Reading a two-helix binder against a long, charged target helix

The target is a GRF-type domain-containing protein from Striga, a genus of parasitic plants. The sequence used here may be only one domain of it.

Target sequence: MSESSHSTGFLECWCRKRAVIRTSWTADNPGKRFHSCLGYKNGGCNFFSWVDPPTSDRSQTIMPGLLKKMNALERAKENLKFENTKLEDKVEKLEEKIEKLQKKVEKL

The binding site is the long helix near the target's C-terminal end, from K69 to the final L108. Leucines recur every seven residues (L73, L80, L87, L94, L101, L108), and V91, I98 and V105 add to this nonpolar stripe. N84 is a polar spot along it. Lysines and glutamates flank the stripe, so a partner meets both greasy and charged surface.

The binder is a 71-residue minibinder made of two helices joined by an acidic loop.

Starting design: DKKKRAKKLLGLAKQLLGQLKQQRQRNQQEMQQADDDADADEQQQQIQAQQQQMQQQVARIQALLARIADV

Folding the sequences together gives this model.
């Protein structure tokens, strides 16, 4: 009577529903997966259980730096988009000025 | 004669503005594609350098148009 051959891959939350796997992006547990209730914030419970074991020392050292660099690259991308939009506005203003000067020159 | 010189300078300004518009559009397309590569830092630096060159071209066109307006 020692066979438990069937219950792999599923955890149930306290609501007796199938738990779902989500990923943490907190500084303390970046990239770690956990089980949570499928109905969390939608009438479910607040069940929580880590899937992954404690993160290795090297992973814990590297992950926060990677997240910081990714955020810095995203902020830099937004700045480049903003500057491109400013250039578009300057181009439009130059087009308007050229049209005014063209009419003025034609009247000479 | 002022009219002939003004028309020539205006034609040059239109040409430079056309080139600037094409460069801005290419710069925009490169930004949209830069996220998919391991070289994202280098691509962003190249895109930023292109934008600095475009700012210099804006200043050149503005100076050219100011010379025309003084005629």

Helix 1 runs antiparallel to the target helix, with K3 near L108 and M31 near L80. Helix 2 runs parallel to it, with D41 near K69 and I68 near L101. L17, I47, M54, I61 and L65 supply nonpolar contacts, while K21 pairs with E95 and D41 with K69. The structures and the binding effects alike are computed by a model that judges the interface; nothing here is measured. Each variant is compared with the baseline, the best design so far, and replaces it only if predicted to be better.

What does the mutation D36L do in the loop between the helices?

Prediction: D36L is strongly deleterious, and the baseline stays. D36 has no lasting contact with the target, and with L36 the model finds no placement it trusts. The contacts therefore do not explain the size of the loss. Exposing a nonpolar side chain in an acidic loop may contribute.

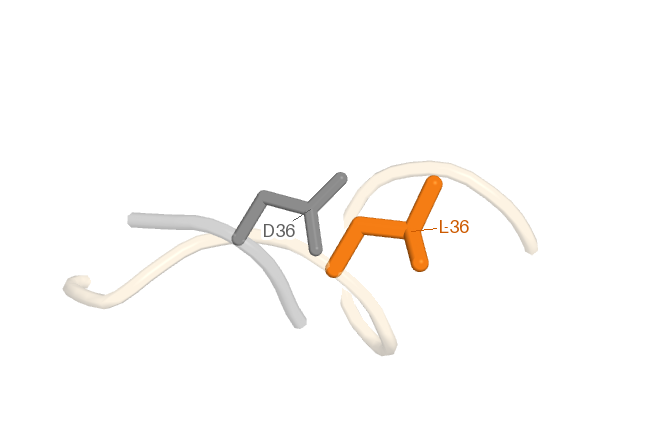
Close-up of D36L laid onto the earlier design's pose, with the old side chain gray and the new one orange; no target residue is close enough to be drawn. Here and below, any dashes link polar atoms that lie close in one sampled model; the description keeps to bonds found in a majority of the models.

What if K14L, midway along helix 1, is combined with M31E near that helix's end?

Prediction: the pair is expected to destabilize the complex severely, so the baseline is kept. K14 packs against I98 and hydrogen-bonds to Q102, while M31 packs against L80, K81 and N84. The variant has no reliable pose to compare. One likely problem is the charge that E31 would bring beside nonpolar L80, but the two mutations are not separated here.

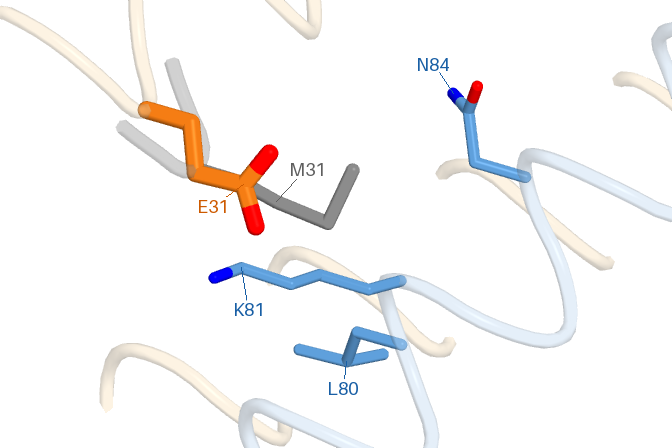
Close-up of M31E laid onto the earlier design's pose, with target residues L80, K81 and N84.

How does helix 2 respond to Q44I near its start and Q55R near its middle?

Prediction: this variant is deleterious, and the baseline does not change. Q44 hydrogen-bonds to the backbone of L73 and packs against L80; I44 packs against A76, K77 and L80 instead. Q55 packs against L87 and hydrogen-bonds to K90, whereas R55 forms a salt bridge with E83. Placing arginine near K90 may add repulsion, though the pair cannot show which mutation costs more.

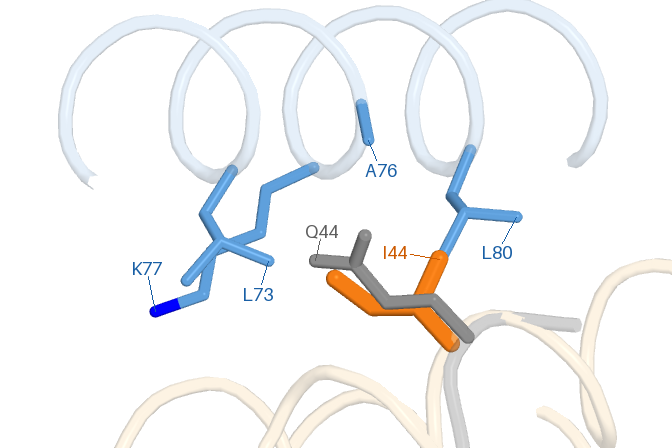
Close-up of Q44I, with target residues L73, A76, K77 and L80.

Can a polar residue replace isoleucine in I47N, on the target-facing side of helix 2?

Prediction: I47N is predicted to destabilize the complex, and it is not carried forward. I47 packs against L80, but N47 scarcely meets it. Nearby, Q44 also loses its packing on L80 and Q51 its packing on L87. The likely reason is simple: asparagine is too polar to replace a nonpolar contact with leucine.

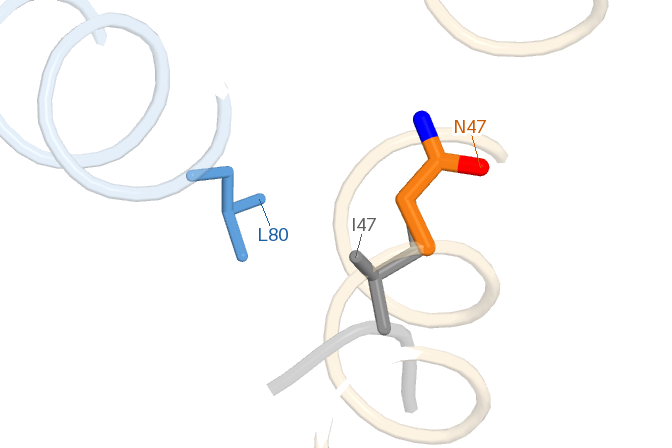
Close-up of I47N, with target residue L80.

What follows from R24L, in the second half of helix 1?

Prediction: R24L is beneficial and becomes the new baseline. R24 hydrogen-bonds to N84, through its backbone as well as its side chain, and packs against N84, L87 and E88. L24 gives up the hydrogen bonds but still packs against L87 and E88. Q28 now hydrogen-bonds to E88, and Q51 to N84. Leucine probably suits the nonpolar surface of L87 better than a charged arginine does.

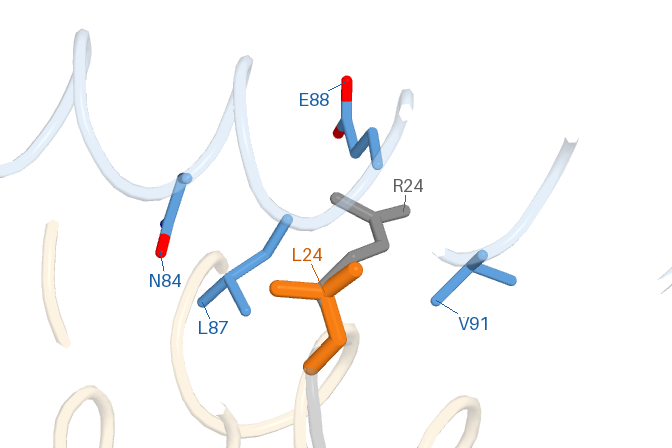
Close-up of R24L, the old binder laid onto the new pose, with target residues N84, L87, E88 and V91.

What do M31V, near the end of helix 1, and Q57L, in helix 2, do together?

Prediction: the pair is expected to stabilize the complex, and both mutations join the baseline. M31 packs against L80, K81 and N84; V31 keeps the first two, while Q28 picks up packing on N84. Residue 57 has no lasting target contact before or after. Valine remains nonpolar beside L80, which fits the result, but the gain cannot be assigned to either mutation alone.

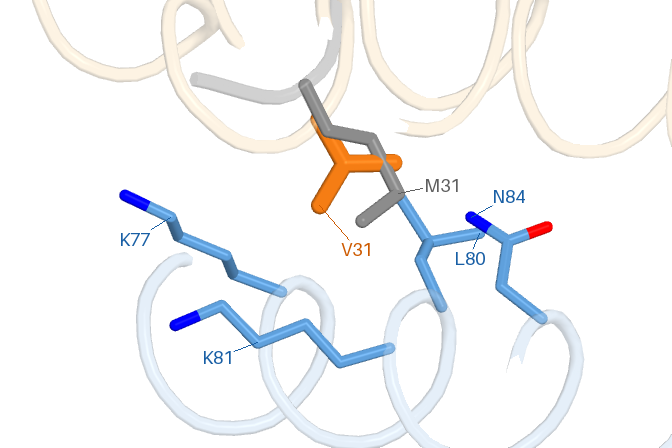
Close-up of M31V, with target residues K77, L80, K81 and N84.

Does helix 1 accept A13E in its first half and Q32L at its far end?

Prediction: the combination is deleterious, so the baseline stands. Both positions have only marginal contacts before and after, residue 13 with I98 and residue 32 with K77 and K81. Elsewhere, L17 loses packing on L94, L65 loses packing on L101, and Q28 loses its hydrogen bond to E88. A glutamate beside nonpolar I98 is a plausible cost, but the contacts do not settle which mutation is responsible.

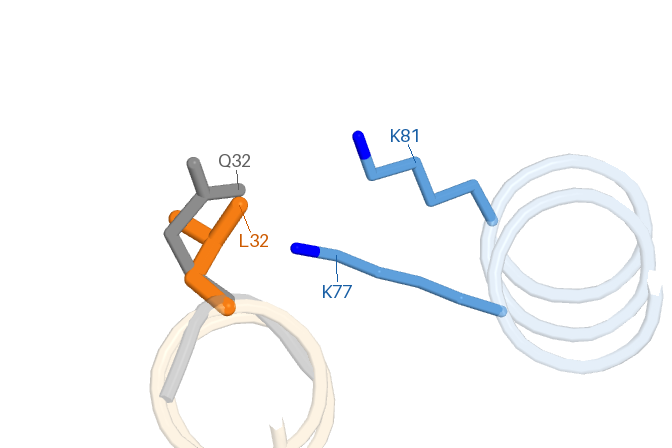
Close-up of Q32L, the old binder laid onto the new pose, with target residues K77 and K81.

Is an aromatic side chain useful at position 14 of helix 1, as in K14F?

Prediction: K14F is neutral, and the baseline remains. K14 packs against I98 and hydrogen-bonds to Q102. F14 loses that hydrogen bond and only grazes I98, while K3 gains packing on V105. Phenylalanine is nonpolar enough for I98 but cannot replace the polar link to Q102, which may be why nothing is gained.

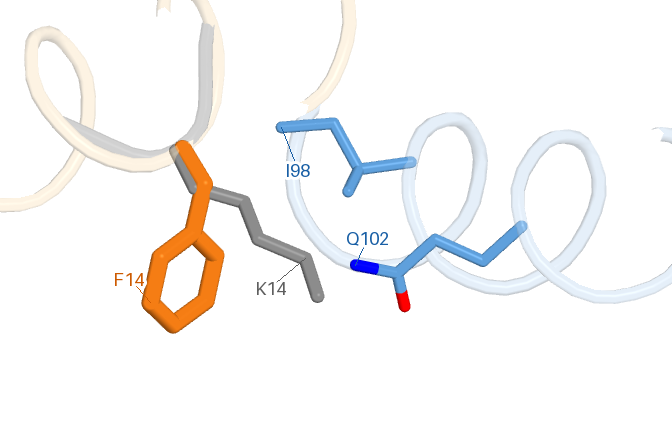
Close-up of K14F, with target residues I98 and Q102.

What happens when two nonpolar residues are resized, L17V in helix 1 and I61M in helix 2?

Prediction: the pair is strongly deleterious, and the baseline is retained. L17 packs against V91, L94, E95 and I98; V17 keeps only E95 and I98. M61 still packs against L94, as I61 does. K14 also loses both its contacts, with I98 and Q102. Valine's shorter side chain may leave the stripe less well covered, although I61M cannot be cleared of blame.

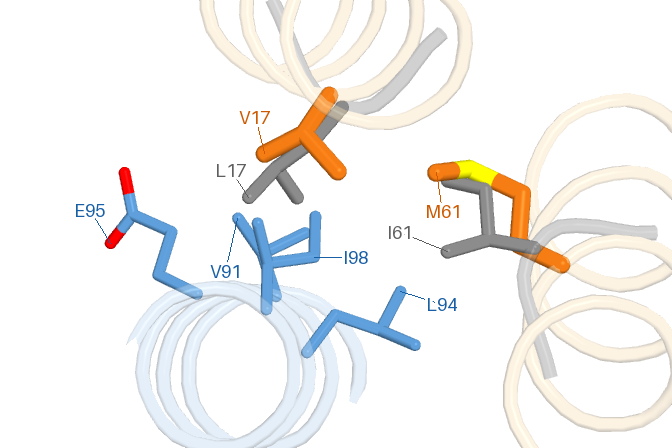
Close-up of L17V and I61M, the old binder laid onto the new pose, with target residues V91, L94, E95 and I98.

What do two added leucines bring, A34L in the loop and Q55L in helix 2?

Prediction: together they are beneficial, and both enter the baseline. A34 has no lasting target contact, whereas L34 packs against K77. Q55 packs against L87 and hydrogen-bonds to K90; L55 trades the hydrogen bond for packing on both residues. Leucine can pack against L87 and the carbon chain of a lysine, a likely source of the gain, but the two contributions are not separated.

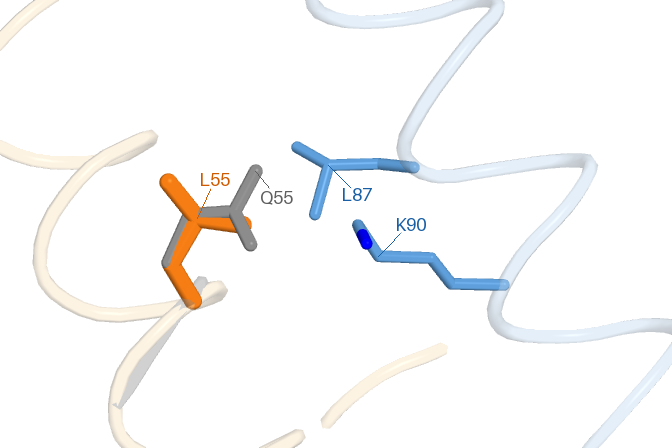
Close-up of Q55L, the old binder laid onto the new pose, with target residues L87 and K90.

Would K4R near the start of helix 1, with L17F farther along it, change the picture?

Prediction: this variant is neutral and leaves the baseline as it is. Residue 4 has no lasting target contact in either form. L17 packs against L94, E95 and I98, and F17 covers these plus V91. However, K21 loses its packing on V91. That exchange may explain why the larger aromatic ring brings no net gain.

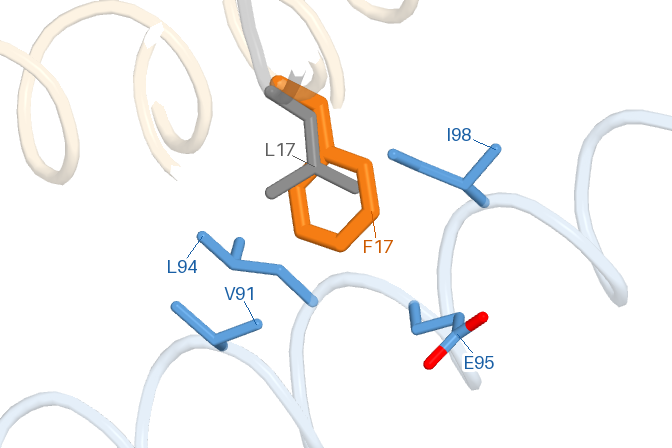
Close-up of L17F, with target residues V91, L94, E95 and I98.

Does added charge help in Q28K on helix 1, made with R60Q on helix 2?

Prediction: the effect is neutral, and the baseline holds. Q28 packs against N84 and hydrogen-bonds to E88. K28 packs against both and forms a salt bridge with E88, but the D41 salt bridge with K69 disappears. Residue 60 has no lasting target contact either way. One charge pair replacing another may leave little net change.

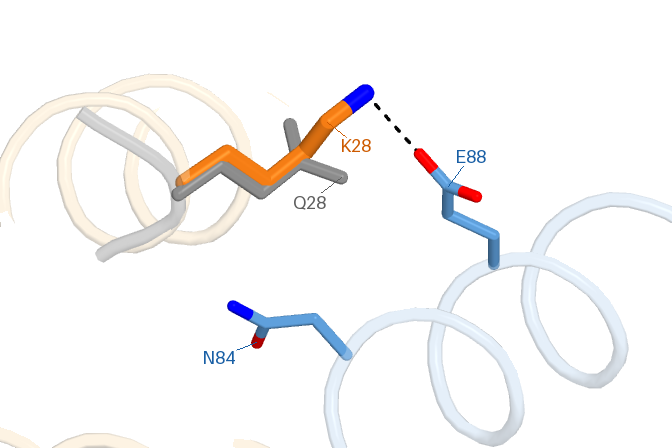
Close-up of Q28K, with target residues N84 and E88.

Can Q44V make the start of helix 2 less polar without cost?

Prediction: Q44V is neutral, so the baseline is unchanged. Q44 hydrogen-bonds to the backbone of L73 and packs against L80. V44 loses the hydrogen bond and packs against A76 and L80. Nonpolar packing may simply offset the lost polar contact.

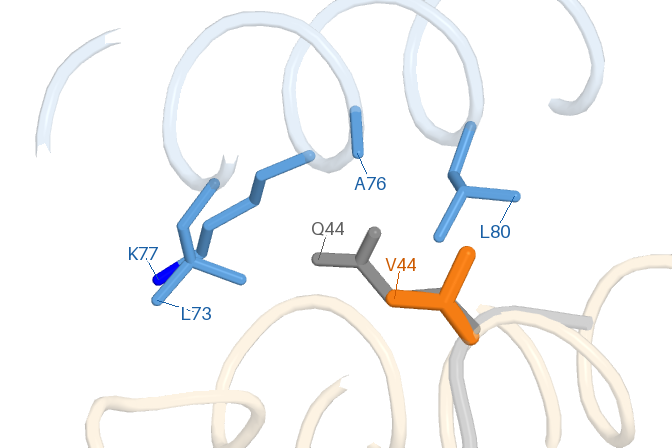
Close-up of Q44V, with target residues L73, A76, K77 and L80.

How much does side-chain size matter in Q48S, one turn farther along helix 2?

Prediction: no real change is expected; Q48S is neutral and is not carried forward. Both Q48 and S48 make only slight contact with L80. A position that contributes so little probably has little to lose when shortened.

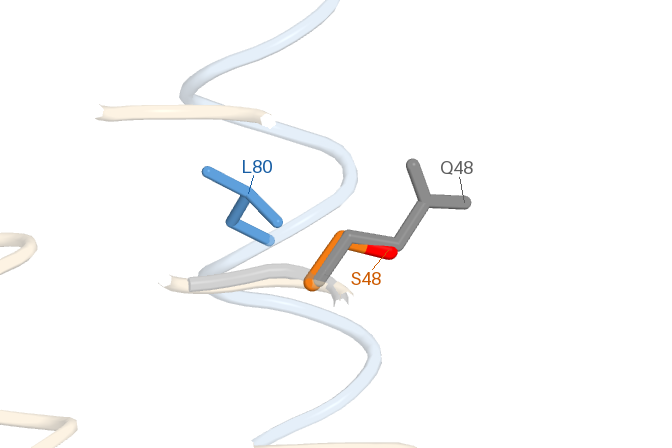
Close-up of Q48S, with target residue L80.

Is methionine a better fit than leucine in the loop, as in L34M?

Prediction: L34M is neutral, and L34 stays in the baseline. L34 packs against K77. M34 packs against L73 and L80, and its backbone hydrogen-bonds to K77. In exchange, Q44 loses its contacts with L73 and L80, and D41 its salt bridge with K69. Both side chains are nonpolar, and the gains and losses appear to balance.

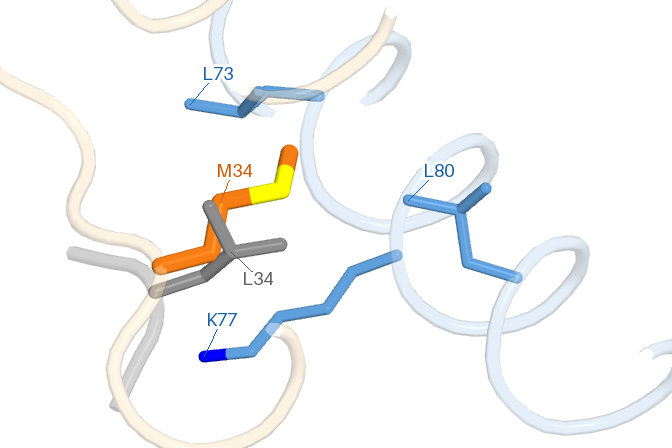
Close-up of L34M, with target residues L73, K77 and L80.

What if the loop loses two acidic residues through D36A and D39S?

Prediction: the pair is neutral, and the baseline remains. D36 and D39 make no lasting target contact; A36 just touches L73, and S39 still has none. L34 gains packing on L73, while D41 loses its salt bridge with K69 and Q44 its contacts with L73 and L80. Neither aspartate has a direct contact to lose, which may account for the small effect.

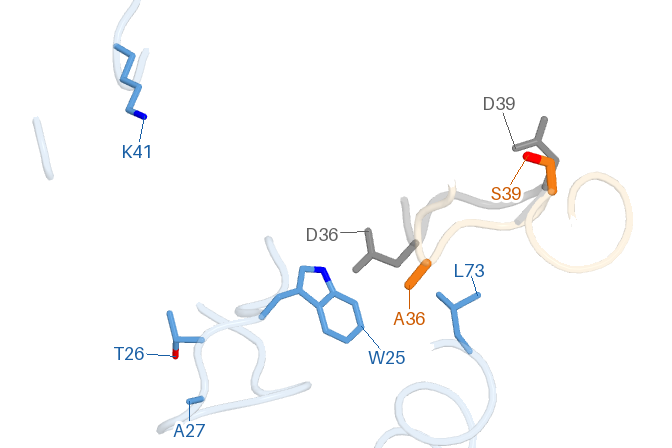
Close-up of D36A and D39S, with target residues W25, T26, A27, K41 and L73.

How do K3R, at the start of helix 1, and Q44I, on helix 2, behave together?

Prediction: they are neutral, and neither is adopted. K3 hydrogen-bonds to the backbone of E106 and packs against E106 and L108; R3 keeps only L108. Q44 hydrogen-bonds to the backbone of L73 and packs against L80, and I44 keeps only L80. Both replacements preserve a nonpolar contact, which may limit the cost.

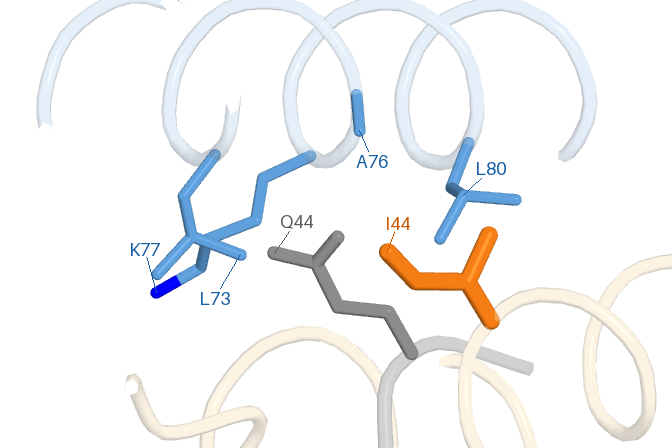
Close-up of Q44I, with target residues L73, A76, K77 and L80.

Does D35T, another loop mutation, matter?

Prediction: D35T is neutral, and the baseline is kept. Neither D35 in this baseline nor T35 has a lasting target contact. Q48 gains packing on L80, while D41 loses its salt bridge with K69 and Q44 its hydrogen bond to L73. With no direct contact at stake, a small effect is unsurprising.

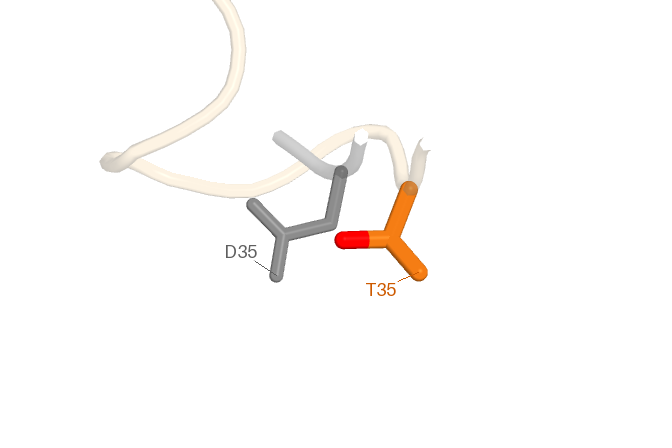
Close-up of D35T; no target residue is close enough to be drawn.

The overall best design is therefore the baseline carrying R24L, M31V, Q57L, A34L and Q55L. It is predicted to be far better than the starting design, with a confidently modelled interface.

Final design: DKKKRAKKLLGLAKQLLGQLKQQLQRNQQEVQQLDDDADADEQQQQIQAQQQQMLQLVARIQALLARIADV

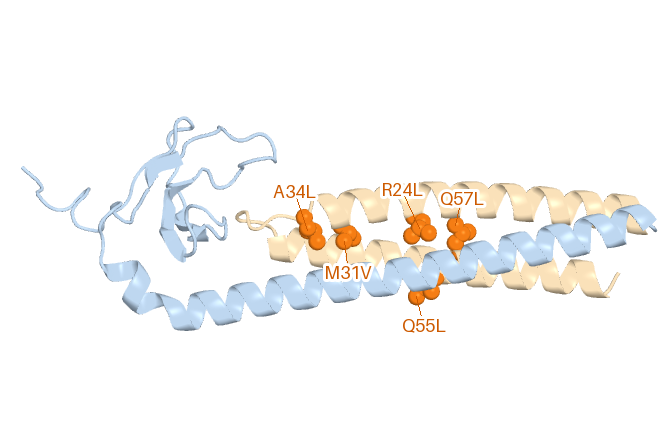
The whole final complex, with the target pale blue, the binder pale orange, and the side chains that differ from the start shown as orange spheres.

What does this target want from a binder? The predictions favor nonpolar side chains along the leucine stripe. The clearest cases are leucine at 24, beside L87, and isoleucine at 47, against L80, because each was tested alone. Valine at 31 and leucines at 34 and 55 belong to favorable pairs, so their separate shares remain uncertain. At 17, leucine or phenylalanine appears suitable, while valine appears only in a strongly unfavorable pair. Position 44 accepts glutamine or valine, and isoleucine is tolerated in one pairing but not in another.

Charge belongs at the edges, where K21 meets E95 and D41 meets K69. The second of these pairs vanishes in several neutral variants, so it seems helpful at most. Lysine at 14 can reach Q102, yet phenylalanine does as well there. Position 28 works as glutamine or, alongside R60Q, as lysine.

The predictions advise against a polar residue at 47 and a leucine at 36, although alanine at 36 is tolerated together with D39S. Glutamate at 13 or 31 and arginine at 55 also deserve caution, but each was seen only in an unfavorable pair.